Target, the cell division protein ZapA from Alphaproteobacteria: MASVSVTINGRRYEIACDEGQEAQLSRLGRYVDDRVRQLAAAVGQLGDTRLMVMTSLLLADELSEKNDELENYKVEHNATVRERKDEMLAEKLDRLAQRITMIAETLDDAPEDEKSDENTESNQEEG

Starting minibinder: SKYREARLAFFKYILESDDDELIALLGAVVAEGMATGDSEGMIETLEELAPEETELVDKLKEIFS

The site was a largely helical stretch of ZapA, with a nonpolar middle (Val53, Met54, Leu57, Leu58 and Ala60) flanked by Leu46, Thr49 and Arg50 at one end and Asp61 and Glu65 at the other. The binder met it with helices 1 and 2. Each mutant was made from, and compared with, the best design so far, called the template. All structures and outcomes were predicted computationally, and none was tested in the laboratory.

## Mutant 1

The binder's edits were Arg4 to Lys, Ile14 to Asp and Ile23 to Phe. In helix 1, Arg4 had formed a salt bridge with target Glu65, and Ile14 had rested against Arg50, Val53 and Met54. Ile23, in helix 2, had met target Arg50 and Val53.

Predicted affinity after these edits was greatly reduced, and no reliable binding pose emerged. Burying a charge at position 14 was a plausible cause, though not an isolated one.

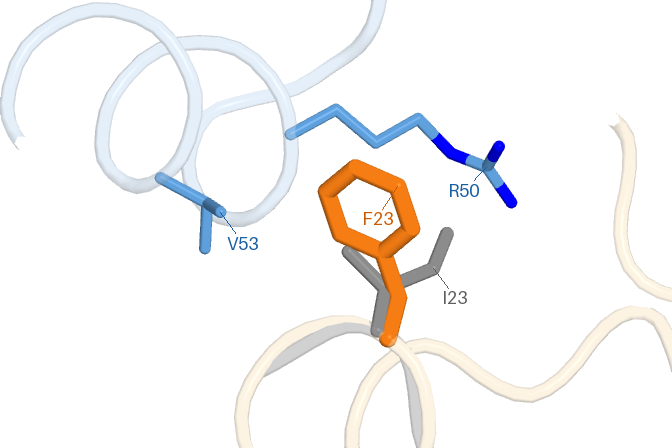
Ile23 to Phe overlaid on the template's pose, with the old side chain gray, the new one orange and target Arg50 and Val53 blue. Dashes in these pictures mark polar contacts in a single prediction; the text counts only contacts that most of the models share.

## Mutant 2

This mutant combined Ile14 to Gln, Asp18 to Glu and Ala31 to Tyr. Ile14 had lain firmly against the target, whereas loop residue Asp18 had only grazed target Arg50, and Ala31, in helix 2, target Leu57 and Ala60.

Its computed affinity came out far behind the template's, with no dependable pose. A polar group at position 14 or a bulky ring at 31 could each have disrupted nonpolar packing.

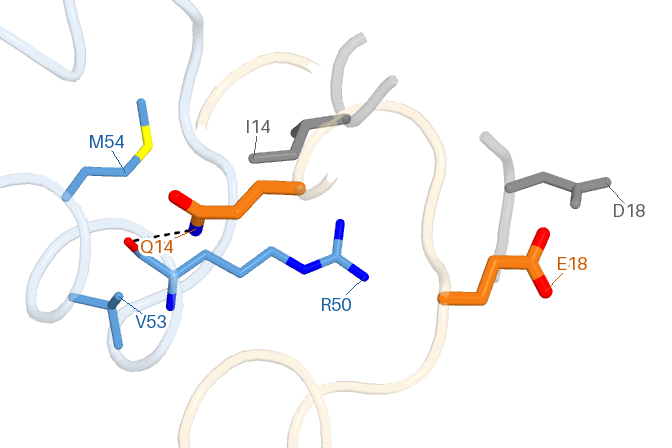
Ile14 to Gln and Asp18 to Glu, with target Arg50, Val53 and Met54.

## Mutant 3

The edits were Phe11 to Leu in helix 1 and Met34 to Asn in helix 2. Phe11 had covered target Met54, Leu57 and Leu58, and Met34 had lain against Ala60 and Asp61.

Once both were made, the binder was expected to grip far more loosely than the template, and its placement was uncertain. Both replacements offered less nonpolar surface, which may have loosened both helices.

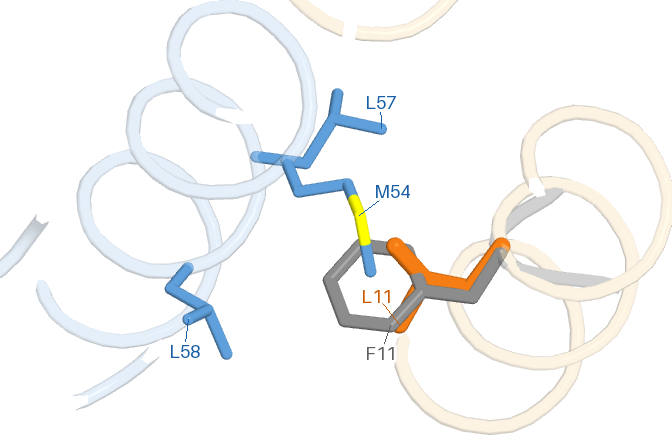
Phe11 to Leu on the template's pose, with target Met54, Leu57 and Leu58.

## Mutant 4

Phe11 to Ile was joined by Val30 to Tyr and Met34 to Tyr. Phe11 and helix 2 residue Val30 had shared target Leu57, with Met34 farther along at Ala60 and Asp61.

This form was modelled as gripping much less tightly, and its contacts could not be assigned. Two tyrosines may have crowded helix 2 against the target while helix 1 lost a ring.

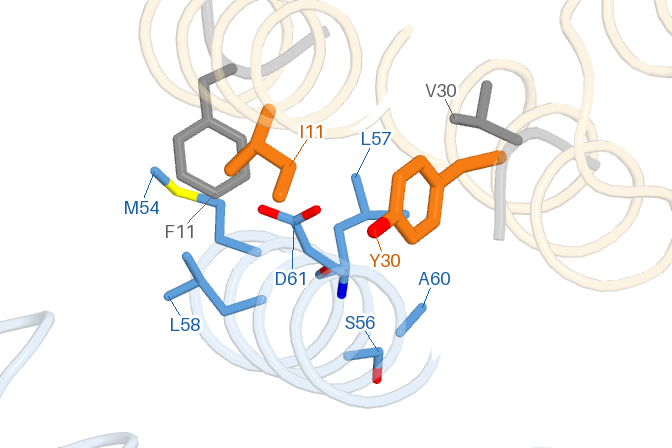
Phe11 to Ile and Val30 to Tyr on the template's pose, with target Met54, Leu57, Leu58 and Ala60.

## Mutant 5

Ile14 to Asp was paired with Asp20 to Phe. Both original residues had engaged target Arg50, Ile14 by packing and a backbone hydrogen bond, and Asp20, in helix 2, by a salt bridge. Asp20 had also touched target Thr49.

The mutant was predicted to bind far worse, without a settled pose. Trading charged and nonpolar character between these positions probably suited neither.

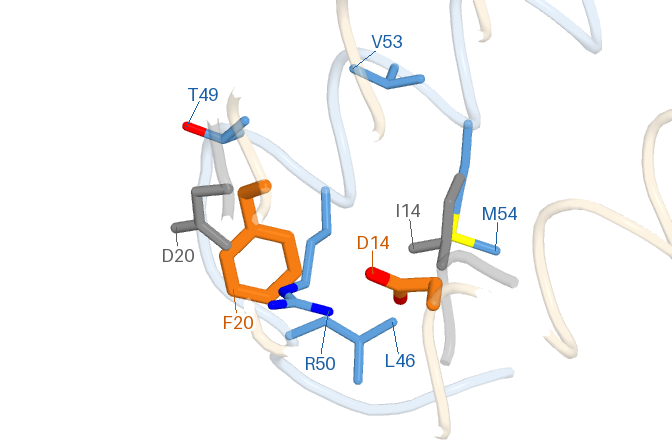
Asp20 to Phe and Ile14 to Asp on the template's pose, with target Thr49, Arg50, Val53 and Met54.

## Mutant 6

The edits were Leu15 to Ala in helix 1 and Ala24 to Ile in helix 2. Leu15 had contacted target loop residue Leu46, and Ala24 had brushed Thr49 and Val53.

With both made, binding was expected to be poorer. No trustworthy pose was available to distinguish a lost leucine contact from crowding at position 24.

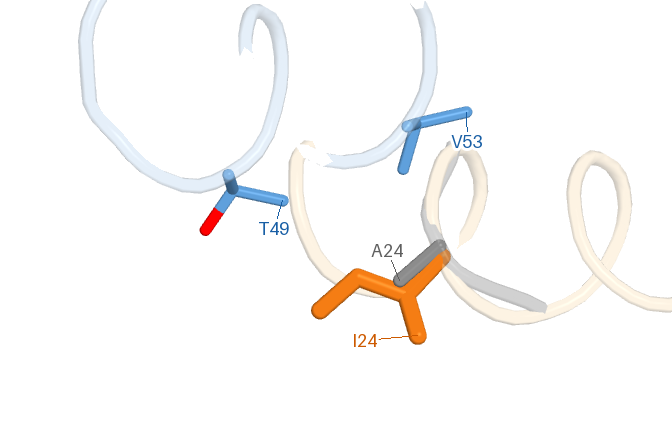
Ala24 to Ile on the template's pose, with target Thr49 and Val53.

## Mutant 7

The sole edit, Phe11 to Met, replaced the ring lying over target Met54, Leu57 and Leu58.

Predicted affinity was reduced, and the binder could not be placed with confidence. Because methionine is also nonpolar, hydrophobicity alone seemed insufficient here: a flat, rigid ring probably covered this patch better than a flexible chain.

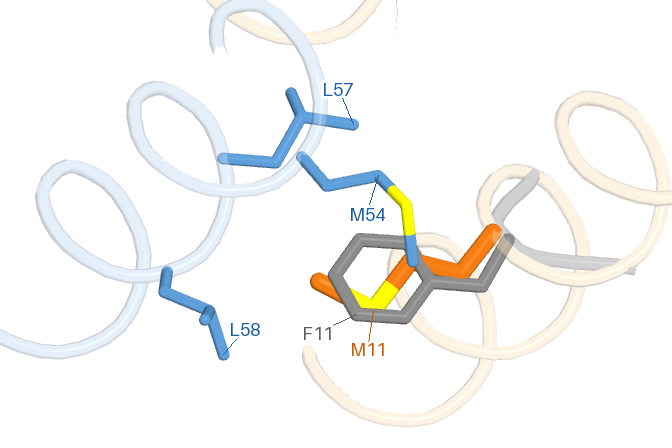
Phe11 to Met on the template's pose, with target Met54, Leu57 and Leu58.

## Mutant 8

Phe11 to Val was combined with Asp18 to Tyr. Phe11 had occupied the target's nonpolar middle, while Asp18 had scarcely reached Arg50.

Set against the template, computed affinity fell far behind, and the pose was unresolved. Valine was probably too short to replace the ring, although the tyrosine may have contributed.

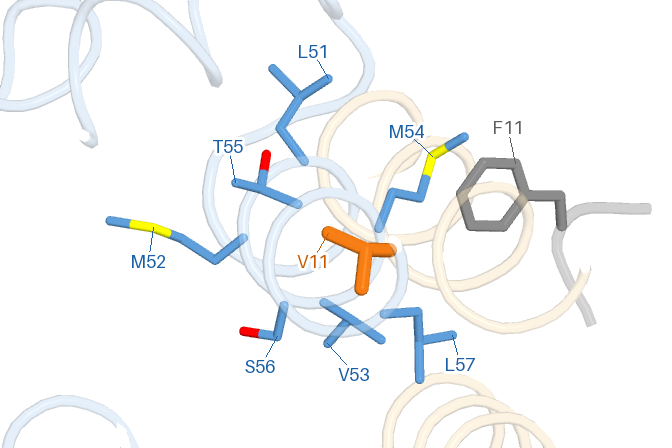
Phe11 to Val on the template's pose, with target Val53, Met54 and Leu57.

## Mutant 9

Asp18 to Pro altered only the loop residue at the fringe of target Arg50.

With this edit, the binder was expected to grip about as tightly as the template, which was retained. Proline also grazed Arg50, while binder Asp20 stopped packing against target Thr49. The charge at position 18 apparently mattered little.

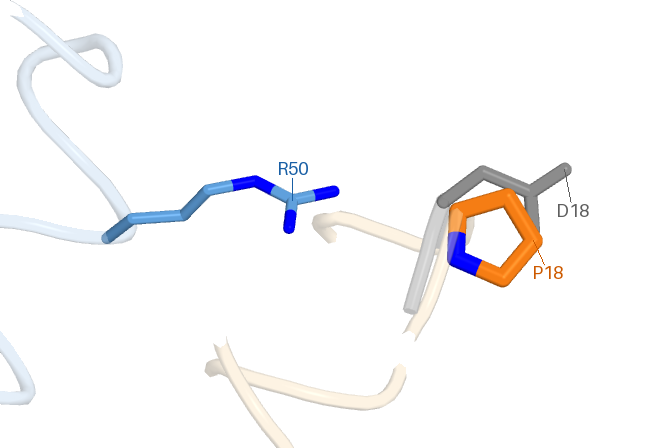
Asp18 to Pro, with target Arg50.

## Mutant 10

The edits were Phe11 to Ile, Leu15 to Ile and Met34 to Ile. On the target, Phe11 had contacted Met54, Leu57 and Leu58; Leu15 had reached Leu46; and Met34 had met Ala60 and Asp61.

This form was predicted to grip less tightly. In a shifted pose, Ile11 only skimmed target Leu57, Ile15 had no lasting contact, and Ile34 kept Ala60, which binder Ala35 now also met. Lost helix 1 packing was the likeliest cost.

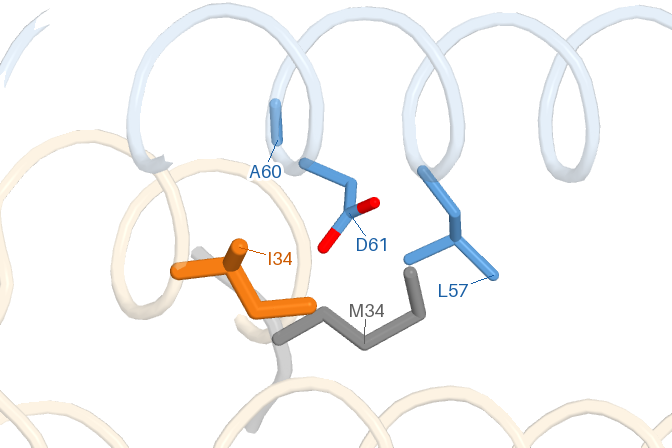
Met34 to Ile, with target Leu57, Ala60 and Asp61.

## Mutant 11

This mutant carried Arg7 to Leu, Phe11 to Ala and Met34 to Arg. Arg7, in helix 1, had lain along target Leu57 and Leu58 and formed a salt bridge with Asp61. Phe11 had shared those leucines, and Met34 that aspartate.

It was modelled as binding far worse, with no clear pose. The new arginine apparently could not compensate for removal of both the original salt bridge and the ring.

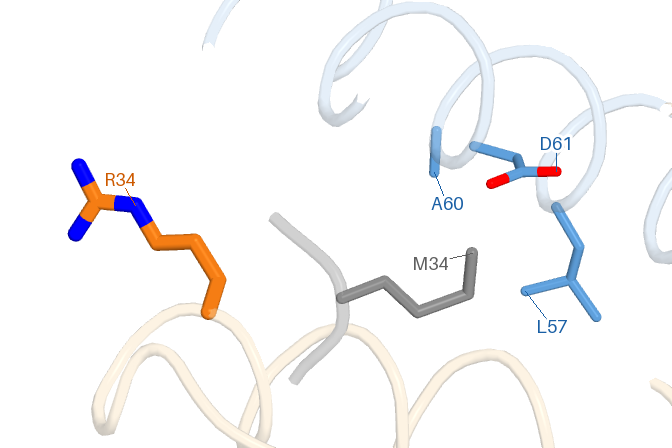
Met34 to Arg on the template's pose, with target Leu57, Ala60 and Asp61.

## Mutant 12

Ile14 to Arg accompanied Gly27 to Leu. Ile14 had nestled among target Arg50, Val53 and Met54, and Gly27, in helix 2, had lightly touched Val53 and Leu57.

With these edits, binding was expected to be much poorer, and no pose was convincing. Repulsion from target Arg50, crowding at position 27, or both could have been responsible.

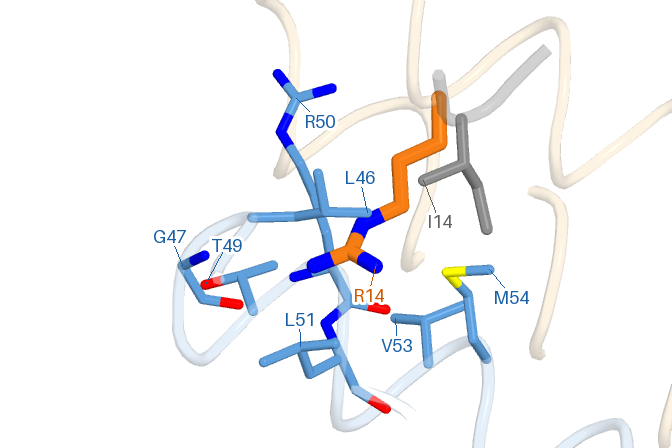
Ile14 to Arg on the template's pose, with target Arg50, Val53 and Met54.

## Mutant 13

Arg7 to Trp was made alone. The arginine had paired with target Asp61 while lying against Leu57 and Leu58.

Predicted affinity after the edit was sharply reduced, leaving the new contacts undetermined. Tryptophan cannot form a salt bridge, and its broad ring may have fitted poorly where a slender chain had run.

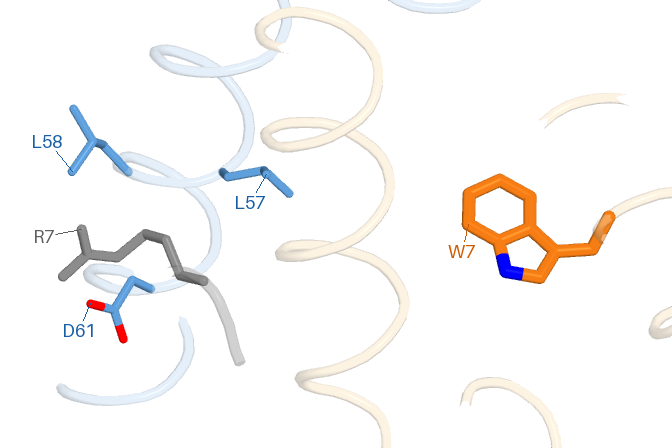
Arg7 to Trp on the template's pose, with target Leu57, Leu58 and Asp61.

## Mutant 14

Met34 to Val and Gly37 to Gln were introduced into the template, still the starting design. Met34 had contacted target Ala60 and Asp61, while Gly37, in the loop after helix 2, had no consistent partner.

Computed affinity came out ahead, and this mutant became the template. The pose shifted, Val34 kept both contacts, and binder Ala35 reached target Ala60. Gln37 hydrogen-bonded to target Ser64, including its backbone, and to Asp68. These bonds plausibly helped by extending the interface, but neither edit was tested alone.

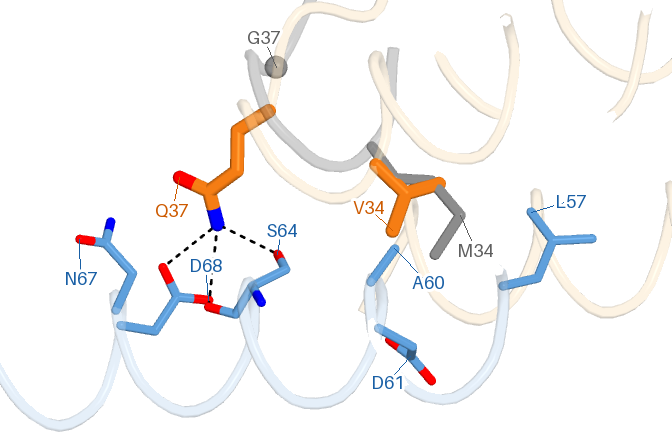
Met34 to Val and Gly37 to Gln, with target Ala60, Asp61, Ser64 and Asp68.

## Mutant 15

Val34 to Ile added one carbon to the side chain facing target Ala60 and Asp61.

Once it was made, the binder was predicted to grip more tightly than the template, and the edit was carried forward. Ile34 had the same partners, so the contacts did not explain the gain; it may have filled the space more completely.

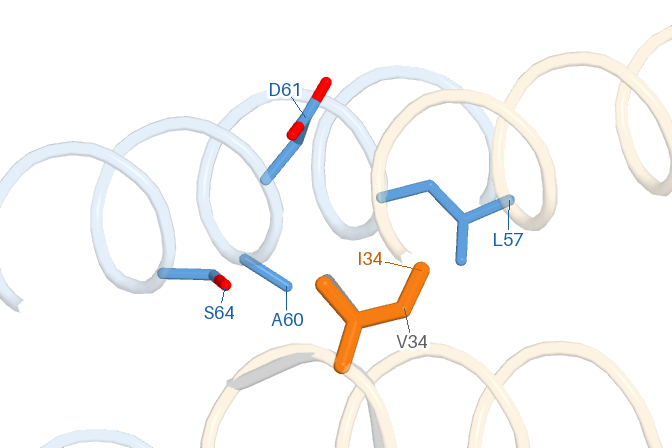
Val34 to Ile, with the earlier binder overlaid on the new pose beside target Leu57, Ala60, Asp61 and Ser64.

## Mutant 16

Ile34 to Phe substituted a ring for the branched chain against target Ala60 and Asp61.

This form was computed to grip far less tightly, so Ile34 stayed. Phe34 kept both partners and added target Leu57, and binder Leu15 regained a lapsed contact with Leu46, but binder Ala35 lost Ala60. The ring may have wedged the end of helix 2 away despite the added contacts.

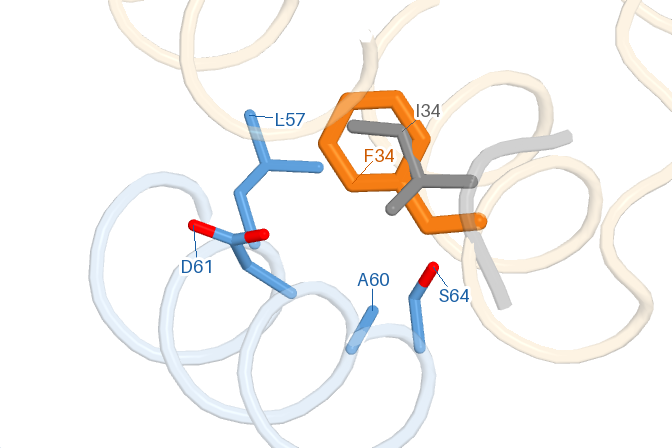
Ile34 to Phe, with target Leu57, Ala60, Asp61 and Ser64.

## Mutant 17

The edits were Phe11 to Tyr, Asp20 to Glu and Leu25 to Glu. Phe11 had covered target Met54, Leu57 and Leu58, Asp20 had engaged Thr49 and Arg50, and Leu25, in helix 2, had made no stable target contact.

The mutant was predicted to bind better and became the template. Tyr11 packed against target Met54 and Leu57, though no longer Leu58, and hydrogen-bonded to the Met54 backbone. Glu20 preserved the aspartate's contacts, Glu25 stayed off the interface, and binder Leu15 recovered target Leu46. Adding a hydroxyl while keeping the ring may have helped, but the three contributions were not separated.

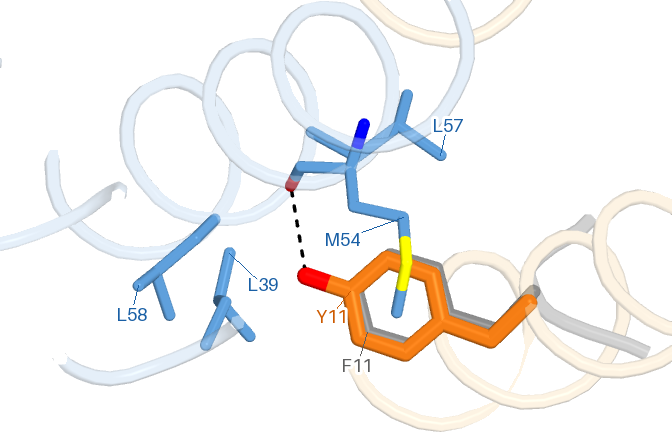
Phe11 to Tyr, with target Leu39, Met54, Leu57 and Leu58.

## Mutant 18

Gly27 to Val added a side chain where helix 2 had just brushed target Val53 and Leu57.

With this edit, binding was expected to be far poorer, and glycine was kept. Val27 packed against both residues, and binder Ile34 gained a backbone hydrogen bond to target Ser64. However, binder Ile23 lost target Arg50, and binder Ala31 lost Ser56. Valine probably propped apart helices that glycine had let lie close.

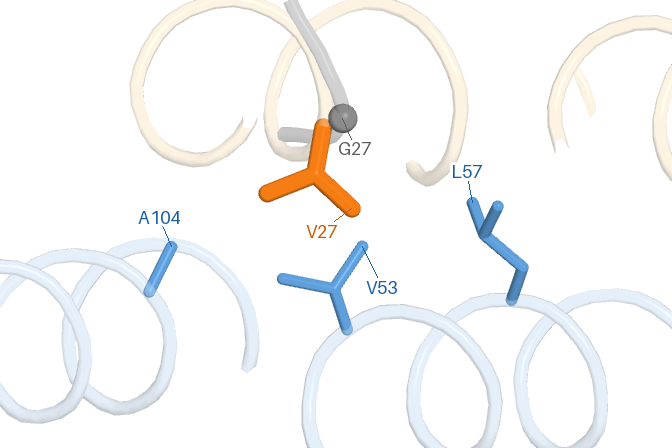
Gly27 to Val, with the earlier binder overlaid on the new pose beside target Val53 and Leu57.

## Mutant 19

Tyr13 to Phe in helix 1 was combined with Leu22 to Glu in helix 2. Neither original residue had consistently touched the target.

Predicted affinity was essentially unchanged, and the template was retained. Both new side chains also lay outside the interface, which probably explained the tolerance.

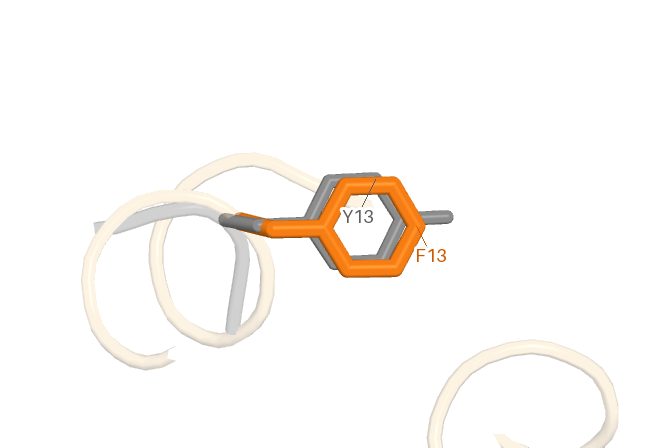
Tyr13 to Phe, with no target residue near enough to be drawn.

## The resulting design

Mutant 17 was the best overall, with predicted binding far better than that of the start. It carried Phe11 to Tyr, Asp20 to Glu, Leu25 to Glu, Met34 to Ile and Gly37 to Gln, and its interface was modelled with confidence.

Final sequence: SKYREARLAFYKYILESDDEELIAELGAVVAEGIATQDSEGMIETLEELAPEETELVDKLKEIFS

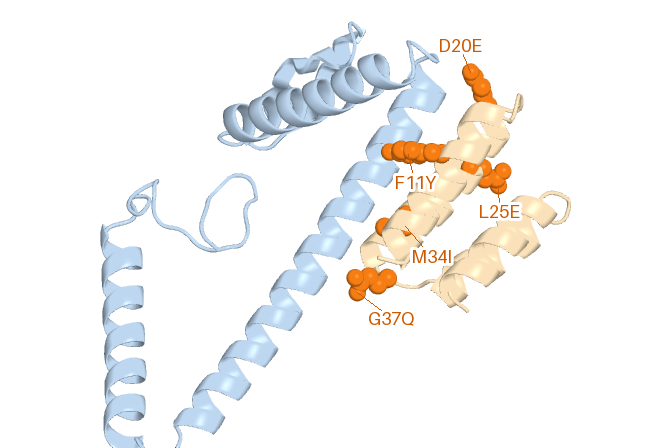
The final complex, with the target pale blue, the binder pale orange and side chains differing from the start as orange spheres.

The predictions favored a binder that covered ZapA's nonpolar middle with an aromatic ring at position 11 and nonpolar side chains at 10, 14, 23 and 30, with Leu15 reaching target Leu46. Complementary charges flanked this core, Arg7 pairing with target Asp61 and an acid at position 20 with target Arg50. At position 34, a medium-sized branched chain was favored, isoleucine above valine, and the best design extended to target Ser64 and Asp68 through the amide of Gln37.

Single edits argued against tryptophan at 7, methionine at 11, valine in place of Gly27 and phenylalanine at 34. Polar or charged residues at 14 were also disfavored, though seen only alongside other edits. Overall, the predictions favored a close fit between the helices over bulk that added some contacts at the expense of others.